# How a small helical binder meets a WD40 domain from Paramecium

Q: Which surface of the target does the binder cover?

A: It covers a broad patch built largely from loops, rich in tyrosine, with other greasy side chains, serines and a few charged residues mixed in. The target is a WD40-repeat-containing domain from Paramecium, and the binder is a 92-residue helical miniprotein. Every structure and every binding outcome described here is computed, not measured, so whether any of these designs binds in reality is unknown.

Target sequence: MQQESSSDSFSYNLQNISFIKQETYCRAIALNNDNSILLTGNISIINVYQFKQGRLKLIQNLNKHKKGITTLNFIKSGYFFSGSDDSQIIMWQKYLINQTKYIQKLKNHSNSILCLILNYNENLLVSSSYDFSIKFWNLPFYNLKQWKLMQTITEHTQPVYGLSMNKEQNQIISCGYDSLILVIEYEKCQSLWIIKQKINVDQWGYRVCFINTHIFTFQPCLSTQLYIYILDQMSQQYRIHQKLPVKGGGQFCSSLFPSIFNHNNNIILIKNGSHINLIKFIAKQNNQKNEEYFFKLEQSINCKVDYYGIGNIFGTLSQDGNYLITWDAYSQQILIREYKNL

Starting binder sequence: GMEELFEDIFKHMRKVVKTGKNPLPHLHRINNFAQEIEPLLSEDDKKEFVKILRELFSEALEAHKKGDKKEIKKVFSKQLKKVEKFAEKVLQ

Predicted complex (target, then binder):
């Protein structure tokens, strides 16, 4: 019997009995970089909470969207974006007392916003939608409050559920109901994003996530396995490297709740059905200087299906990796779990 | 309002009745609207609404797993009639 001494072992544990009941549908949660402000979607309203070491106090409500909130994303400076079923993206000011006005509405999509991502420099916003498109928005250096649409990609023929950008910020992956994964690369000579690879998957899914420059994950819907793709150096094509067993297979899963890779703890957060799967990523060099990659399902949290049999679970992982924050239709509670080394 | 939420549900259900395609994305959208309708209903009306939609989701999932497009259309057509009748009752 082998006993593992493991700085790799971890769990996200519920903090005491402290929780916030939210009986209304919450499909997006975001925590700012210093863990001081938590946002939740409350149907079409955004609730703003003070967050202090896992404790929540409601500060404000923001009521400018006409339909349900689908995405919430902080900028490092404390501004944030919201996306909605009303097809609009709104950029908000950071001091939101007294229902302050938004900074900008980004109006170009014709259906629900399904995913938003920002690059590290926060001058590129990428959006995907139920209208089948992926849109690229740029913040001009001489006008830091006026985002402009720069490019639209329409290769998907069905809703585009997931987006992820690699660490080098030169590639984006997308996934849609059309069972297509697009690898999209920035071409410096043309100053355009171009499709480098089209991957047909055997089962569509909602979530993709880059782990590093050359590795991404894809969660097929209803599947017992997470697919892990690695760039093949000879062909310059992403290929399946591994199909990792995960929990939640065979259960209906809802869209949204994007997958997150946390670099501090090397943890992949990914929802499947009624389960939240937390996977440890380890990269090691062997004696021959070849890099080997290991993936271990370390924790799976069963949040239960809703009354309709759907895994209606939403949440986020804090940027420092210390907090996992969720809402589920079964409990109707905002639950806060803290990271612990085991 | 609640009338608009029901019309959104009908739009998605009618699309699947017509095409037999993409039942899962449509079911997820129907679920979103149903979650918004539930707090607006009396407790008795809520029980009836949940029963109708649970049947839709259960039967549609079973038909989808089998790849049975005709059964998908049949399930959605049956349940659409029930939701329309329910909506007429609660919106009067």

Q: How does the starting binder sit on that patch?

A: Mostly through helix 2, with support from helix 3. In the model, the binder's Leu24 and Leu27 rest on the target's Phe252, Pro25 on Tyr177, and Asn32 and Gln35 on Tyr25. Further along, Glu38, Val50 and Leu53 gather around Tyr308. This design is the first incumbent, and each step changes one residue of the current incumbent.

## Where helices 2 and 3 meet Tyr307 and Tyr308

Q: Describe the binding consequence of alanine in place of Val50.

A: Decline, and a large one by prediction, so the incumbent stays. Val50, on the binder's helix 3, packs against the target's Tyr308. The model gives no trustworthy placement for the alanine variant, so its new contacts can't be described. A likely reason is size: alanine offers less greasy surface to the tyrosine ring.

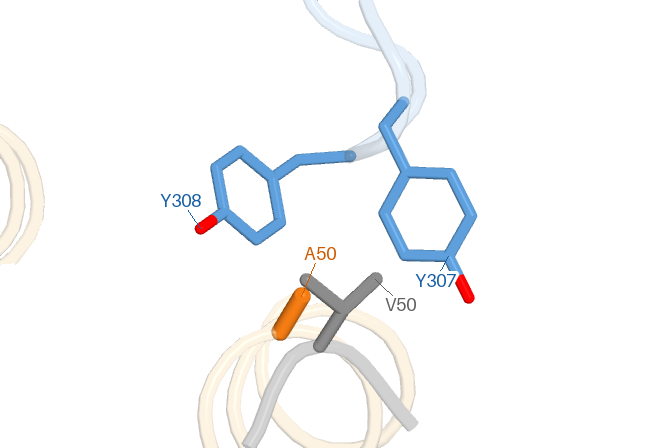
Alanine in place of Val50, with the old side chain in gray, the new one in orange and the target's Tyr307 and Tyr308 in blue. Dashes in these pictures mark polar contacts in a single prediction; the text goes by what most predictions agree on, which may be fewer bonds.

Q: After valine replaces Glu38, how well does this binder bind?

A: Probably much less well than before, and the substitution is dropped. Glu38, on helix 2, both hydrogen-bonds to and packs against the target's Tyr308. The valine variant has no reliable modelled pose. Valine is short and its side chain can't hydrogen-bond, which may be why it is a poor stand-in here.

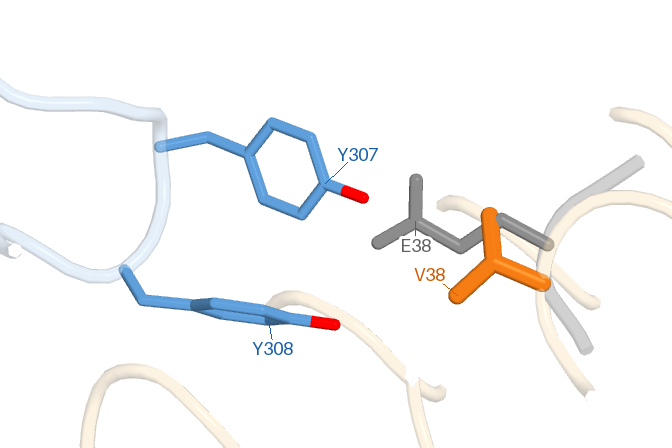
Valine in place of Glu38, shown with the target's Tyr307 and Tyr308.

## From Ile43 to Tyr177, and out to helix 1

Q: Is lysine in place of Glu36 an upgrade?

A: No, it is predicted to be a severe downgrade, and the incumbent is unchanged. Glu36 sits on helix 2 and packs against the target's Ile43. With lysine there, the prediction doesn't settle on a dependable arrangement. The substitution turns a negative charge into a positive one, which may not suit this part of the target.

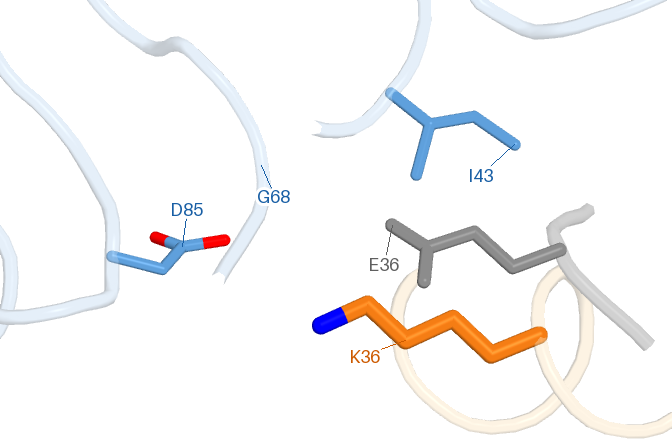
Lysine in place of Glu36, shown with the target's Ile43, Gly68 and Asp85.

Q: Say whether valine in place of Pro25 hurts or helps the binder's binding to the target.

A: Hurts, according to the prediction, so proline stays. Pro25, near the start of helix 2, packs on the target's Tyr177. Valine keeps that contact and adds Tyr130, yet the binder's Asn32 loses its hydrogen bond to the target's Tyr25. That lost polar contact may outweigh the extra greasy one.

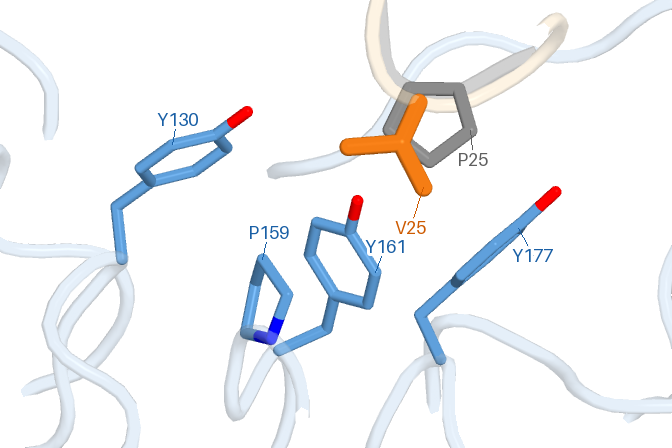
Valine in place of Pro25, shown with the target's Tyr130, Pro159, Tyr161 and Tyr177.

Q: Should threonine in place of His26 be considered a gain-of-binding variant?

A: No, it is predicted to lose a great deal of binding, and it isn't kept. His26, on helix 2, only grazes the target's Tyr130, and the threonine variant can't be placed with confidence. So slight a contact doesn't account for so large a drop, and the cause remains open.

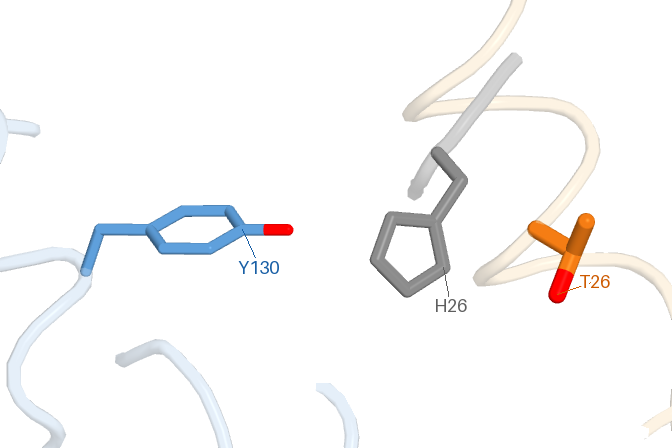
Threonine in place of His26, shown with the target's Tyr130.

Q: Statement: leucine in place of Glu36 would impair recognition of the target. True?

A: True, recognition is predicted to be impaired, and Glu36 remains. On paper a greasy leucine should suit the target's Ile43, which Glu36 already touches, but the model offers no firm pose for it. Like lysine, leucine removes the negative charge, so that charge may matter here even though the contacts show no partner for it.

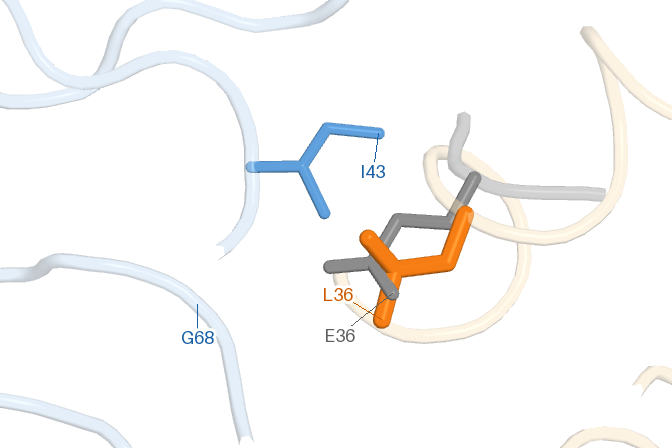
Leucine in place of Glu36, shown with the target's Ile43 and Gly68.

Q: Describe the binding consequence of tyrosine in place of Asp8.

A: Decline, again a large one by prediction, and the substitution is set aside. Asp8 lies on helix 1, at the margin of the interface, where it makes only a glancing contact with the target's Lys67. The tyrosine's position is not predicted reliably. Losing an acidic group near a lysine may contribute, but the contacts are too thin to explain the size of the effect.

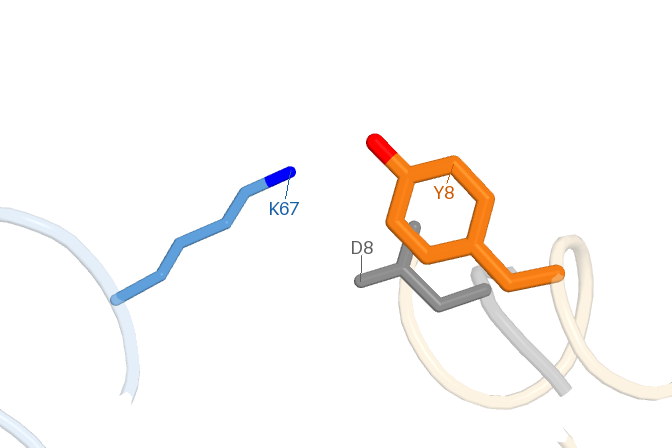
Tyrosine in place of Asp8, shown with the target's Lys67.

## Tyr307 and Tyr308 again, with Ile43 alongside

Q: After arginine replaces Glu38, how well does this binder bind?

A: Probably far better than before, and this design becomes the new incumbent. Glu38's hydrogen bond and packing to the target's Tyr308 disappear, and Arg38 packs on Tyr307 instead. Nearby, the binder's Ala34 now packs on Tyr308 and hydrogen-bonds to it through its backbone, while Gln35 hydrogen-bonds to Tyr307. A positively charged arginine can pair well with an aromatic ring, which may be part of the gain.

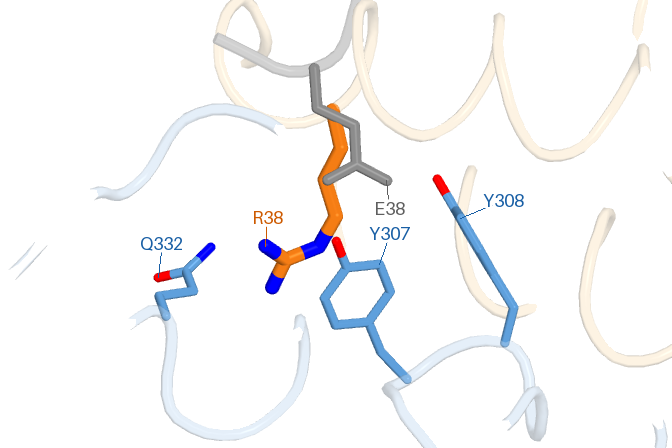
Arginine in place of Glu38, shown with the target's Tyr307, Tyr308 and Gln332.

Q: Is isoleucine in place of Val50 an upgrade?

A: No, it is predicted to be a downgrade, so Val50 stays. In the new incumbent, Val50 packs on both Tyr307 and Tyr308 of the target, but isoleucine keeps only Tyr307. The binder's Ala34 also loses its backbone hydrogen bond to Tyr308, and Gln35 loses its packing on both tyrosines. The slightly bulkier side chain may disturb this close-fitting corner.

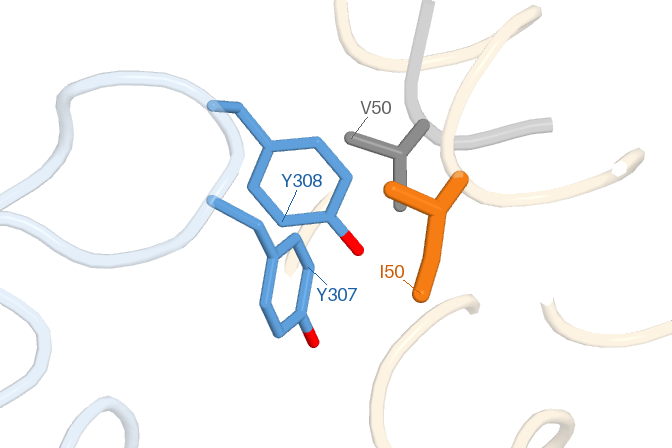
Isoleucine in place of Val50, shown with the target's Tyr307 and Tyr308.

Q: Say whether glutamine in place of Glu36 hurts or helps the binder's binding to the target.

A: Hurts, and badly, in the prediction; the incumbent keeps its glutamate. Gln36 still packs on the target's Ile43 and even adds Tyr25. Around it, the binder's Asn31 trades a hydrogen bond to Tyr25 for one to Asp306, and Gln35 loses its hold on Tyr307. Glutamine is close to glutamate in size but uncharged, which again hints that the negative charge counts.

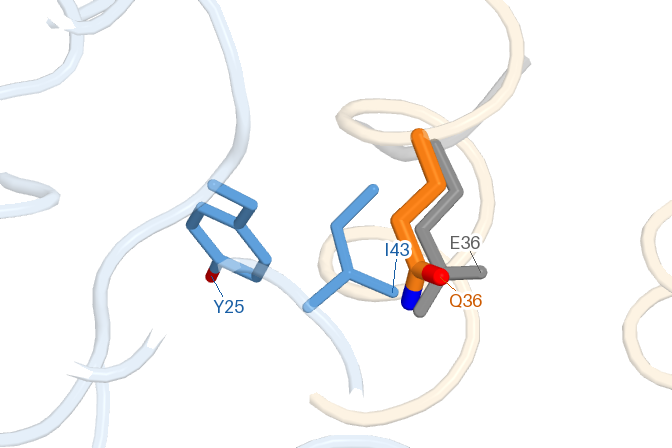
Glutamine in place of Glu36, shown with the target's Tyr25 and Ile43.

## The serine loop and the tyrosines beyond it

Q: Should aspartate in place of His28 be considered a gain-of-binding variant?

A: Yes, it is predicted to gain binding, and it is carried forward in the new incumbent. His28, on helix 2, packs on the target's Ser255 with a hydrogen bond. Asp28 keeps both contacts and adds a hydrogen bond to that serine's backbone, although the binder's Arg29 loses one to Asn111. A small, charged acceptor of hydrogen bonds plausibly suits a serine-lined loop.

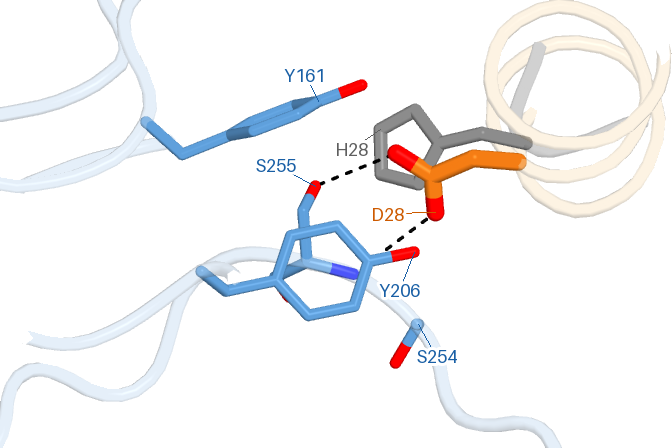
Aspartate in place of His28, shown with the target's Tyr161, Tyr206, Ser254 and Ser255.

Q: Statement: leucine in place of Val50 would impair recognition of the target. True?

A: Not true; recognition is predicted to stay about steady, and the incumbent is retained. Leu50 packs on the target's Tyr307 and Tyr308 just as Val50 does. The binder's Ala34 lets go of Tyr308, but Asn31 and Gln35 gain hydrogen bonds to it, and Glu36 forms a salt bridge with the target's Arg27. Gains and losses seem to offset each other.

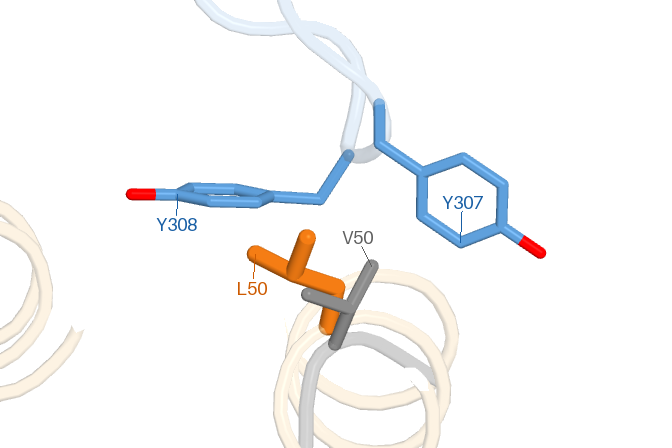
Leucine in place of Val50, shown with the target's Tyr307 and Tyr308.

Q: Describe the binding consequence of leucine in place of Pro25.

A: Improvement, by prediction, and this design takes over as the incumbent. Leu25 holds on to the target's Tyr177, adds Tyr130 and Pro159, and makes a backbone hydrogen bond to Tyr177. Elsewhere, the binder's Arg29 gains a salt bridge with Asp85 and a hydrogen bond to Asn111, and Phe57 reaches Phe252. Leucine's longer greasy side chain probably suits this pocket of rings better than proline's.

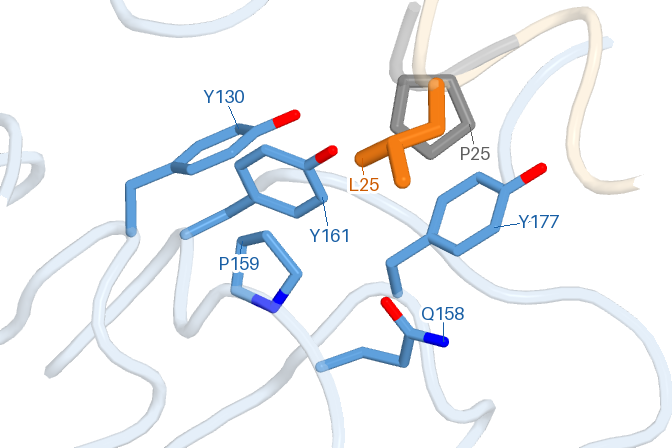
Leucine in place of Pro25, shown with the target's Tyr130, Gln158, Pro159, Tyr161 and Tyr177.

## Trp204, Phe252 and the serine loop

Q: After isoleucine replaces Leu24, how well does this binder bind?

A: Probably about as well as before, so the incumbent stays put. Leu24, on helix 2, packs on the target's Trp204 and Phe252, and isoleucine touches the same two residues. The two side chains are equally greasy and equal in size, which fits the flat result.

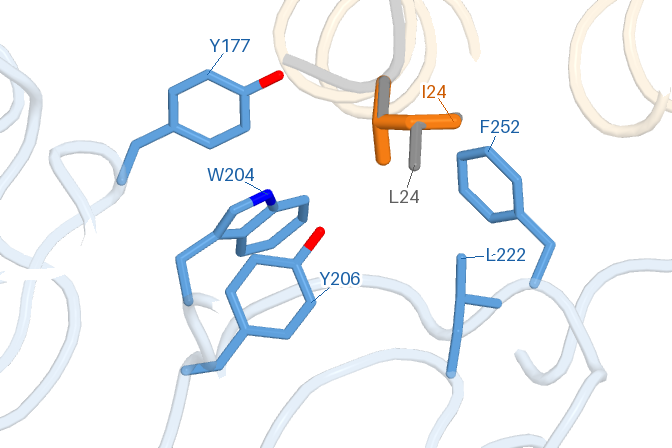
Isoleucine in place of Leu24, shown with the target's Tyr177, Trp204, Tyr206, Leu222 and Phe252.

Q: Is tryptophan in place of Asp28 an upgrade?

A: No, it is predicted to be a downgrade, and Asp28 remains. Asp28 hydrogen-bonds to the target's Ser255, both side chain and backbone. Trp28 loses those bonds and packs on Ser254 instead. A bulky aromatic group is probably a poor replacement for a compact acid beside these serines.

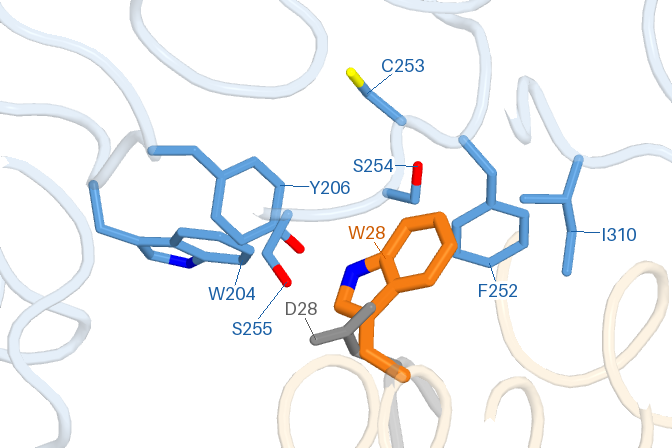
Tryptophan in place of Asp28, shown with the target's Trp204, Tyr206, Phe252, Cys253, Ser254, Ser255 and Ile310.

Q: Which design comes out on top?

A: The incumbent carrying leucine in place of Pro25, aspartate in place of His28 and arginine in place of Glu38. It is predicted to bind far better than the starting design, and its modelled interface is confident.

Best design sequence: GMEELFEDIFKHMRKVVKTGKNPLLHLDRINNFAQEIRPLLSEDDKKEFVKILRELFSEALEAHKKGDKKEIKKVFSKQLKKVEKFAEKVLQ

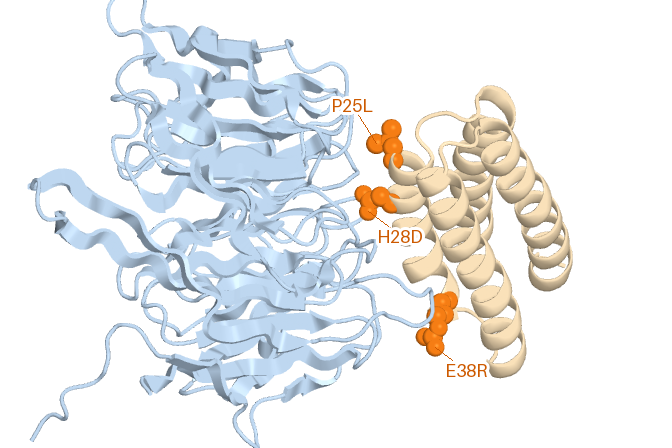
The whole final complex, with the target in pale blue, the binder in pale orange and the side chains that differ from the start as orange spheres.

## What this target wants from a binder

Q: Which binder positions carry the interface, and what does each need?

A: The predictions favor a greasy helix 2 start: leucine at 25 among Tyr130, Pro159 and Tyr177, and leucine or isoleucine at 24 against Trp204 and Phe252. Position 28 favors a compact acid facing Ser255. Position 38 favors a long, positively charged arginine beside Tyr307. Position 50 favors a mid-sized greasy residue, with valine and leucine about equal.

Q: What is best avoided?

A: The predictions speak against trimming position 50 to alanine, or using isoleucine there, so shape seems to matter as well as size. They disfavor valine at 25 and at 38, and tryptophan at 28. At 36, lysine, leucine and glutamine all fare worse than glutamate, so keeping the acid looks prudent, though its benefit is only inferred. His26 and Asp8 are also better left alone, for reasons the contacts don't reveal.